Q: A tryptophan sits in a loop beside two acid-rich helices of the target, a HEPN domain-containing protein from unclassified Acidobacteriota. The binder is a nanobody.

Target sequence: MAKTKKQRVAEARDHLSRAQQQCDQAATDAWEPAEPADCVTKCFYAFENAVVAAAVGVGIAWTKNHVEKARLAKRLFDENKVRTDVSSNLTWLNPVRKDISYGEPGEELANVDLEDLVSDLEAFINEVEELLVSIEEG

Starting binder: QVQLVESGGALVQPGGSLRLSCAASGFTRRFSFMRWYRQAPGKEREWVAGMYTRTDFSSYEDSVKGRFTISRDDARNTVYLQMNSLKPEDTAVYYCNVKAGTKYWGQGTQVTVSS

The two are predicted to dock like this:
């Protein structure tokens, strides 16, 4: 039995709630003294979870592959489902996140503007919330 | 045109209290972060306190912990810094700061702690 609009939105909101929780945790890592590795890692996964939330809401399939999630973000933007193309965020963050997970954070981590990253993420999460509201009302 | 205006700076005796205000106008969306900085004569501007506005999580520079409190009032679009148990070392120009694409600073407000 195909998922209803109500079921898709409920599932999407679970993903978006996870993204929001990760965003809020990342915000605490952005302060003085900053925890850049933790902040960037949480922001990366939060961006992915928000992309998945948008995809689920509009009925687009997704996979757990990081590169495929970046491609999904681009598709959502190109199809006018979201107003912001966050595929670029995912693309540049993924190697940074990977270096952190191997215990080898590079110089690029020190150059990340953590406040901007968290703010961009929060704005995108709000965009996806607006999308889900519009789907519920339509 | 974004504008930040600090106020509340004054001359006070050691042990006194002040409440600084930063009124924001011209913003079309909520700031994720709001911060206070200070600059003493001959020194670099330094961070004092900050707030993540969604959850009100706050953080403070070590020398002001327990004495200073950052807060906000969304209805007035204003952020505050309550400063208690003031010391001569707190003498500085205090600035509020937000980032909305670029960093915005107020003009600063002078706090002088002297007998």
């Amino acid at each position: 039995m195909a998922k209803t609009k109500k079921q898709r939105v409920a599932e999407a909101r679970d993903h978006l709630s996870r993204a929001q929780q990760q965003c809020d945790q990342a915000a605490t890592d952005a302060w003085e003294p900053a925890e850049p590795a933790d902040c960037v890692t949480k922001c990366f996964y939060a961006f992915e979870n928000a992309v998945v939330a948008a995809a689920v809401g509009v009925g687009i399939a997704w996979t757990k592959n990081h590169v495929e999630k970046a491609r999904l973000a681009k598709r959502l933007f190109d199809e006018n489902k979201v107003r912001t193309d966050v595929s670029s965020n995912l693309t540049w963050l993924n190697p940074v996140r990977k270096d952190i997970s191997y215990g080898e954070p590079g110089e690029e981590l020190a150059n990340v503007d953590l406040e901007d990253l968290v703010s961009d993420l929060e704005a995108f999460i709000n965009e996806v919330e607006e999308l889900l509201v519009s789907i519920e009302e339509g | 045109q974004v504008q930040l205006v600090e106020s509340g700076g004054a001359l006070v005796q050691p042990g006194g209290s002040l409440r600084l205000s930063c009124a924001a106008s011209g913003f079309t969306r909520r700031f994720s972060f709001m911060r206070w900085y200070r600059q003493a004569p001959g020194k670099e501007r330094e961070w004092v306190a900050g707030m993540y506005t969604r959850t009100d999580f706050s953080s403070y520079e070590d020398s002001v912990k327990g004495r200073f409190t950052i807060s906000r009032d969304d209805a007035r679009n204003t952020v505050y810094l309550q400063m208690n148990s003031l010391k001569p070392e707190d003498t500085a120009v205090y600035y509020c700061n937000v980032k909305a694409g670029t960093k915005y600073w107020g003009q600063g407000t002078q706090v002088t702690v002297s007998s």

How do they meet?

A: All structures and binding effects here come from computation, not experiment, and numbering runs sequentially along each chain. The tryptophan is target W31, surrounded by binder F33, R35, Y52, F57 and S59. Binder R30, R35, R54 and K99 form salt bridges to the target's acids. Each design mutates the template, the best binder so far, beginning with this one.

Q: Might R54->V be expected to bind the target more poorly?

A: Yes, far poorer binding is expected. In CDR2, R54 lies against target Q20 and forms a salt bridge with D24. The variant has no reliable pose, plausibly because valine has neither the reach nor the charge.

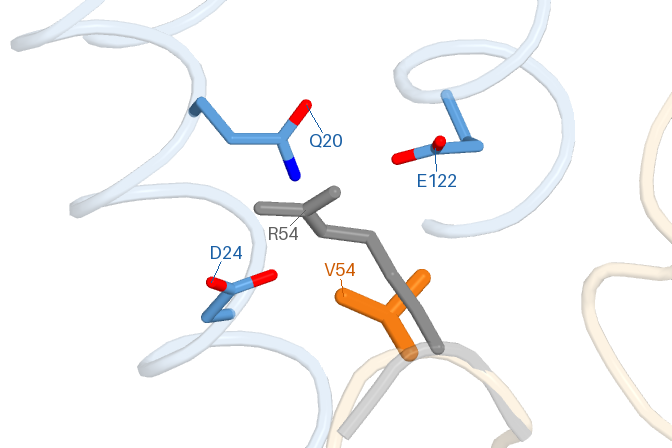
R54->V near target Q20, D24 and E122, with the old side chain gray, the new one orange and target residues blue. Here and below, any dashes link polar atoms that lie close in one sampled model; the discussion ignores those that don't recur across predictions.

Q: How does S32->H + R35->K + Y52->R + R54->K alter the predicted interaction?

A: It is greatly diminished, and the binder cannot be placed with confidence. In the template, S32 hydrogen-bonds to target S119 and E122, while R35, Y52 and R54 engage target E115, W31 and D24, respectively. The lysines preserve charge, so charge alone seems insufficient, but no single mutation can be blamed.

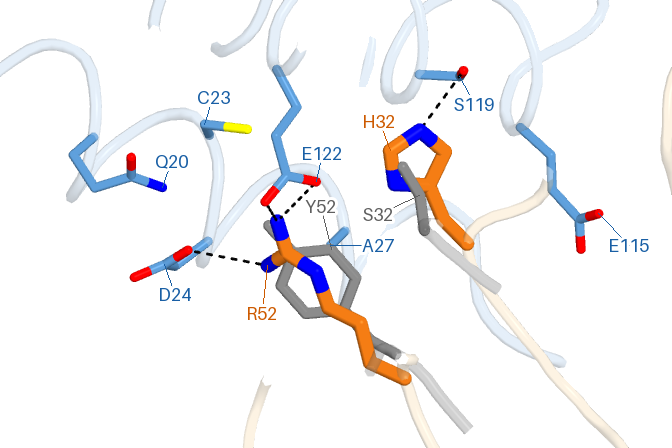
Y52->R and S32->H near target D24, A27, S119 and E122.

Q: Does S32->H + F33->W + T55->N + F57->Y outperform the template in predicted binding?

A: No, it underperforms badly, with no dependable pose. F33 in CDR1 fits against target A27, W31, E115 and V118; in CDR2, T55 touches target D24 and F57 covers T28 and W31. Larger side chains may crowd this close fit.

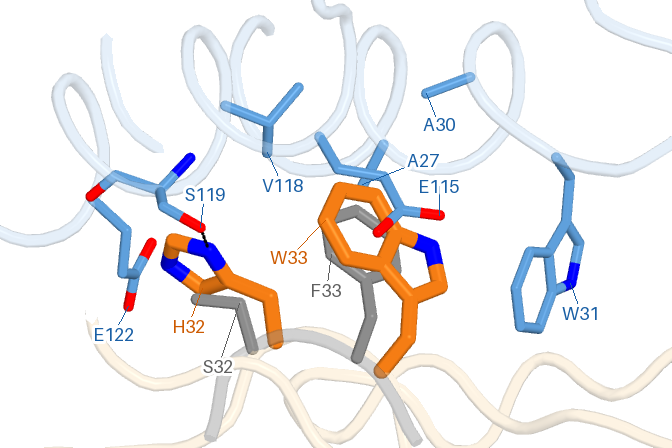
F33->W and S32->H near target W31, E115, V118 and S119.

Q: Assuming R29->Q were built, would it beat the template?

A: Probably not; they'd be even. R29 in CDR1 only grazes target A123, and glutamine makes no lasting contact, so this charge appears dispensable. The template stays.

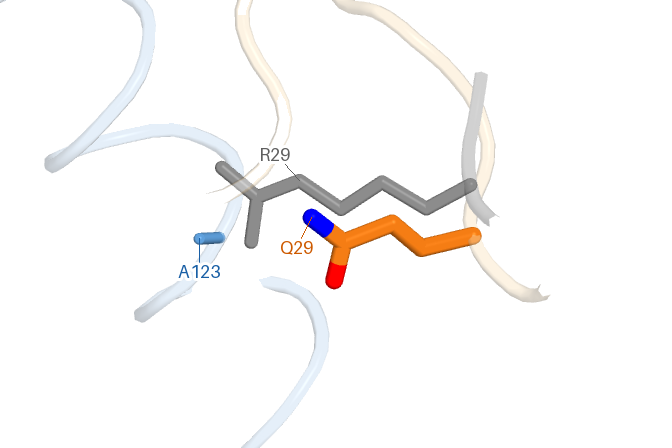
R29->Q near target A123.

Q: After Y52->R alone, does predicted binding go down?

A: Yes, steeply. Y52 hydrogen-bonds to target D24 and rests against A27 and W31, whereas arginine yields no credible pose. Despite the nearby acids, this partly nonpolar patch seems to suit a ring better than a flexible, charged chain.

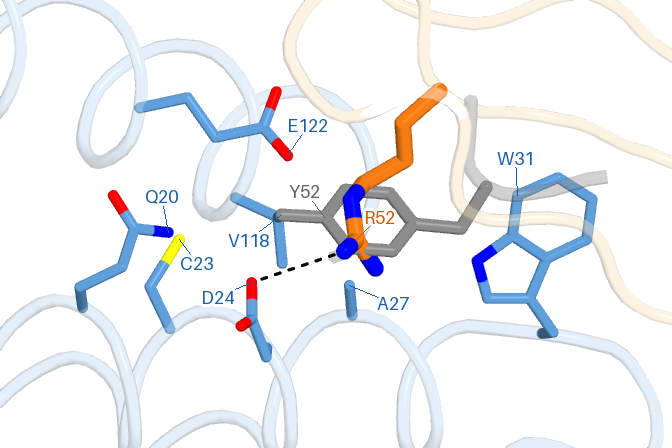
Y52->R near target D24, A27 and W31.

Q: With R35->S + Y52->S + R54->Y + S59->Q, should the binder attach better than before?

A: No, much less well, and its placement becomes uncertain. The mutations remove the arginines paired with target E115 and D24, the ring beside target W31, and the serine that hydrogen-bonds to the backbone of target E32. Any of these losses could matter.

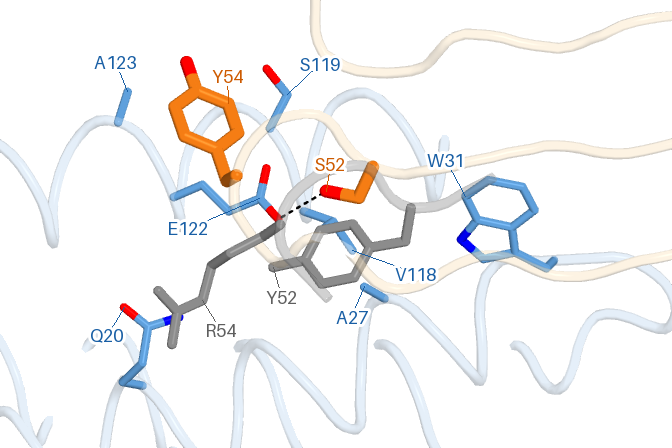
Y52->S and R54->Y near target Q20, A27, W31 and E122.

Q: Might R35->K + M51->I + Y52->S + F57->R be expected to bind more poorly?

A: Yes, far more poorly, with no trustworthy pose. M51 only brushes target W31, but R35, Y52 and F57 all lie against it. Stripping two aromatic rings from around that tryptophan is a plausible cause.

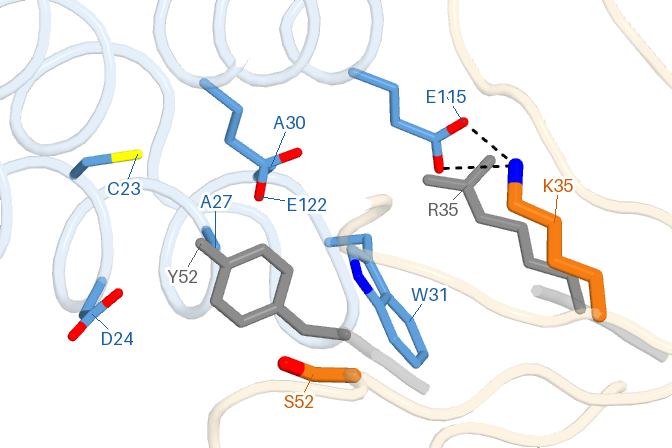
Y52->S and R35->K near target D24, A27, W31 and E115.

Q: What does R30->Y + F33->T + R35->L + M51->D do to the modelled interaction?

A: It is sharply diminished, and no clear pose emerges. R30 and R35 can no longer form salt bridges with target E122 and E115, and threonine offers target W31 less nonpolar surface than F33. Aspartate also adds negative charge near an acidic site.

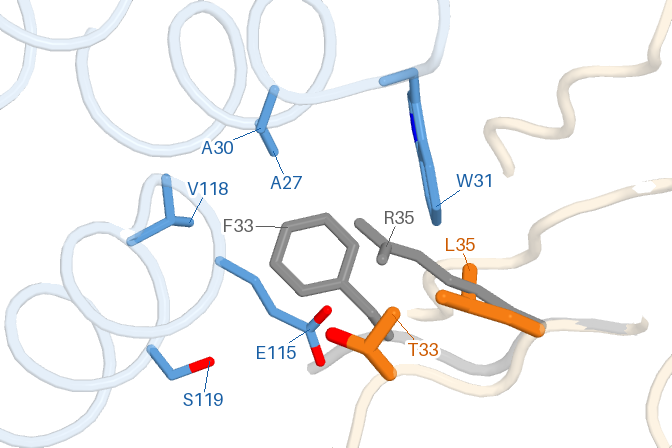
F33->T and R35->L near target W31, E115 and V118, with the binders superimposed.

Q: Is R29->Y predicted to outperform the template?

A: No, it underperforms. Tyrosine gives up the faint contact with target A123 and finds no steady partner. Elsewhere, binder W47 loses target E32 and binder K99 loses its salt bridge to target D113. The local contacts do not explain why.

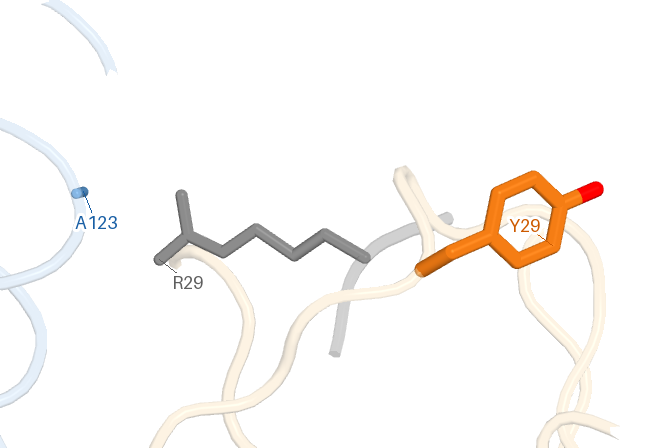
R29->Y near target A123.

Q: If built, would R29->Y + F33->L + Y52->F + T55->S beat the template?

A: Most likely yes, by a wide margin, and it becomes the template. The pose shifts. F52 lacks tyrosine's hydrogen bond to target D24 but nestles among target A27, A30, W31, E115, V118, S119 and E122. L33 leaves target A27 and V118, keeps W31 and E115, and adds S119. S55 hydrogen-bonds to target D24 and E122, while binder T53 and R54 gain hydrogen bonds to target E122 and Q20, respectively. Y29 still has no steady partner.

Perhaps the smaller leucine and the missing hydroxyl let the ring settle between the helices while serine takes over at target D24. The gain belongs to the set, though, since only R29->Y appears alone, and there it hurts.

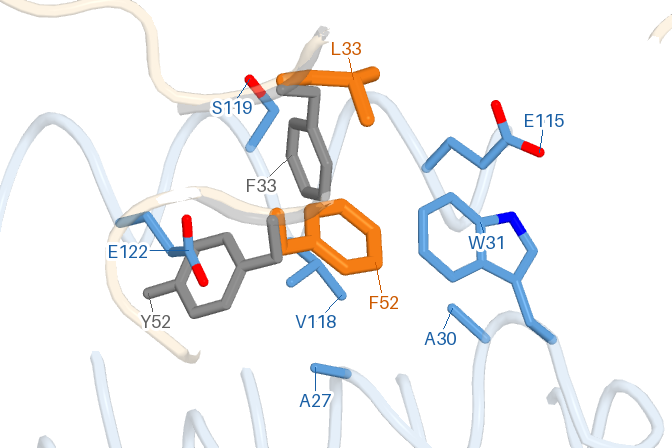
Y52->F and F33->L near target A27, W31, V118 and E122, with the binders superimposed.

Q: Does predicted binding fall after G50->I + S55->G + S58->D + K99->R?

A: Yes, it falls far, leaving no convincing pose. G50 and S58 sit at the fringe of target W31, and K99 in CDR3 pairs with target D116 and D120. Losing the S55 hydroxyl that bonds to target D24 and E122 could be costly, as could bulk at 50 or an acid near target E32.

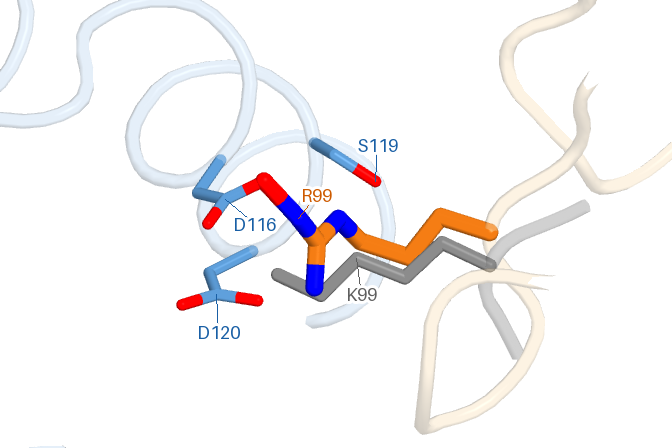
K99->R near target D116, S119 and D120.

Q: Should the binder attach better after S32->T?

A: No, about as before, so it is not kept. Threonine retains a hydrogen bond to target S119, loses the one to its backbone, and adds contact with target E122 and A123. Binder K99 also reaches target S119. The gains and losses may cancel.

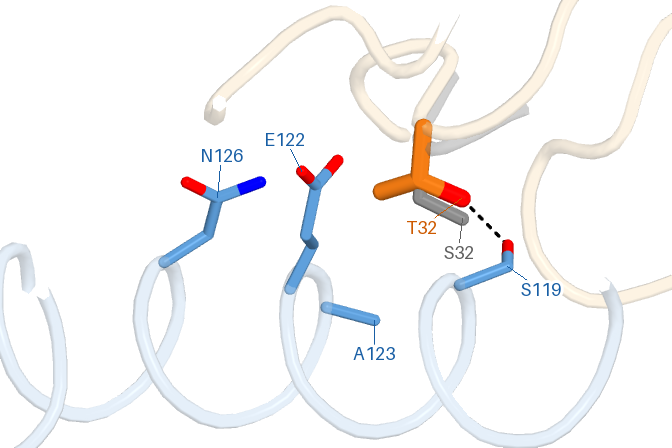
S32->T near target S119, E122 and A123.

Q: Is poorer binding expected from L33->W + F52->I + S58->A + S59->G?

A: Yes, much poorer, with no secure placement. L33 and F52 form the nonpolar core beside target W31, and a bulky tryptophan next to a branched isoleucine may fit it badly. S58 is marginal, but glycine at 59 also removes the hydroxyl near target E32.

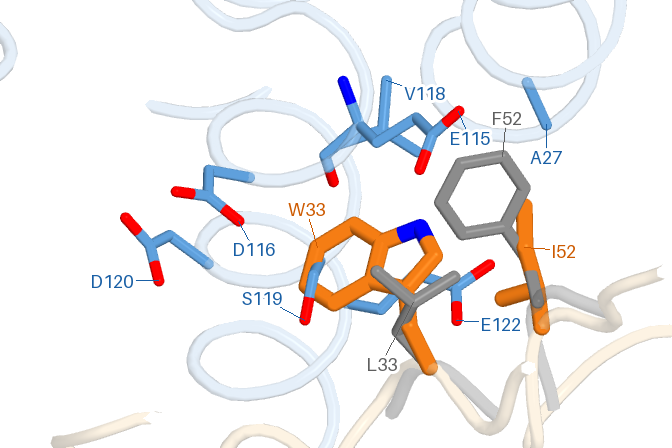
F52->I and L33->W near target A27, E115, V118 and S119, with the binders superimposed.

Q: How does R30->S + S32->T + F57->V + K103->N change the predicted interaction?

A: It is enhanced, and this becomes the template. T32 hydrogen-bonds to the side chain and backbone of target S119 and touches E122 and A123. V57 keeps target A27 and W31 but releases T28 and E32. N103 gives up salt bridges to target D113 and D116, and position 30 has no steady contact before or after. With S32->T neutral alone, these contacts do not readily explain the gain.

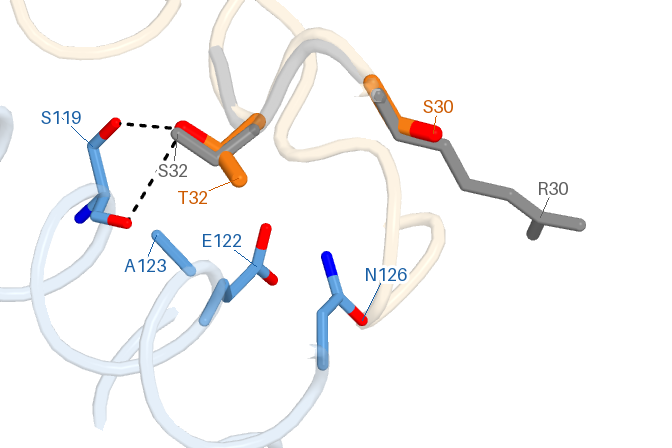
S32->T and R30->S near target S119, E122 and A123.

Q: Does T32->Y + G50->E + S55->K + K99->N outperform the template in the predictions?

A: No, it underperforms heavily and docks differently. Y32 and N99 meet target W92, abandoning target S119 and the D116 and D120 salt bridges, respectively. E50 and K55 find no steady partners. The original site probably cannot absorb so much added bulk and rearranged charge.

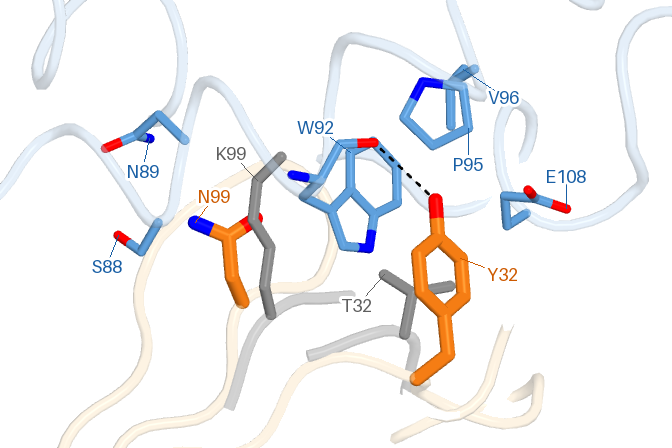
T32->Y and K99->N near target W92 and E108, with the binders superimposed.

Q: Would G50->I + R54->F + S55->A + S59->D, if built, beat the template?

A: Probably not; it would fall far short, with no reliable pose. In the template, R54 hydrogen-bonds to target Q20 and N126, and S55 to target D24 and E122. Phenylalanine and alanine side chains cannot make those bonds. Bulk at 50 and an acid at 59, both beside target W31, may add to the cost.

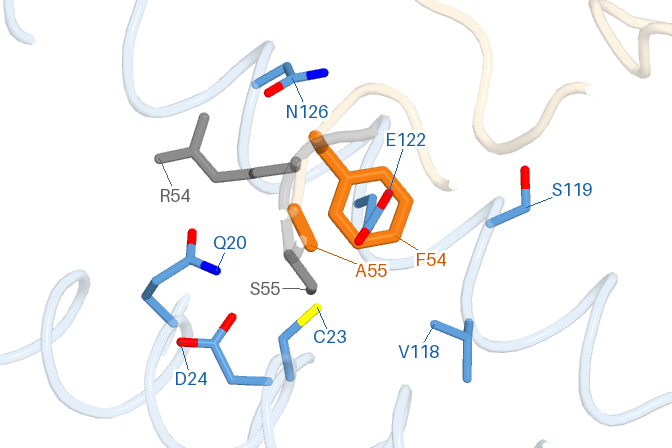
R54->F and S55->A near target Q20, D24, E122 and N126, with the binders superimposed.

Q: After K99->R alone, does predicted binding go down?

A: No, it goes up, and the mutation is kept. Arginine preserves the salt bridges to target D116 and D120 and adds contact with S119. Binder R35 and N103 now engage target D116 too, and binder F52 gains contact with target S119. The broad guanidinium group may suit this acid cluster better than lysine's amine. The earlier loss with K99->R thus probably arises from its companion mutations, although the template differs.

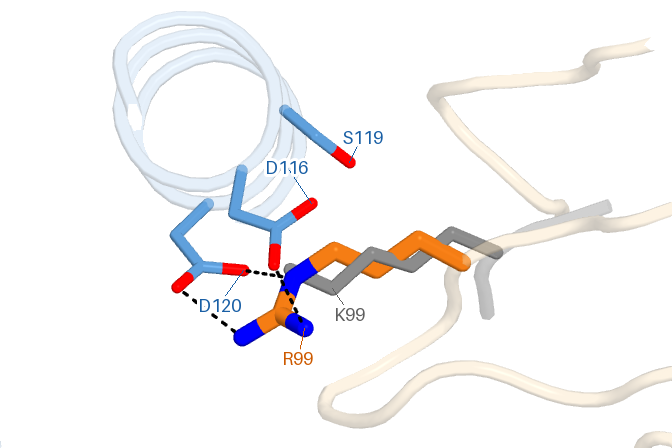
K99->R near target D116, S119 and D120.

Q: Which design comes out best?

A: This latest one, predicted to bind far better than the start, with a confidently modelled interface. It carries R29->Y + R30->S + S32->T + F33->L + Y52->F + T55->S + F57->V + K99->R + K103->N.

Final binder: QVQLVESGGALVQPGGSLRLSCAASGFTYSFTLMRWYRQAPGKEREWVAGMFTRSDVSSYEDSVKGRFTISRDDARNTVYLQMNSLKPEDTAVYYCNVRAGTNYWGQGTQVTVSS

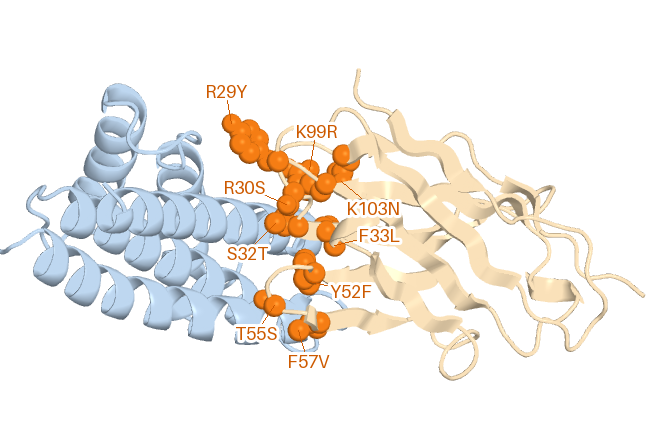
The final complex, with the target pale blue, the binder pale orange and side chains that differ from the start as orange spheres.

Q: What does this target want from a binder?

A: The predictions favor a compact nonpolar core with polar edges. Binder F52 supplies a ring among target A27, A30, W31 and V118, while binder L33 and V57 flank target W31. Small hydroxyl side chains suit binder positions 32 and 55, bonding to target S119 and to target D24 and E122, respectively. Arginine is favored at 35 for target E115 and D116, at 99 for target D116 and D120, and at 54 for hydrogen bonds to target Q20 and N126. At the rim, binder Y29 ends up bonding to target R83, and framework K65 pairs with target E32.

The clearest things to avoid are arginine at 52 and valine at 54, each very costly alone in the starting binder. Large side chains at 32 or 50, tryptophan at 33, and losing R35 or the hydroxyl at 55 also accompany poor predictions, though only in combinations. Positive charge appears useful where it meets a specific acid, and the best design does without it at 29, 30 and 103.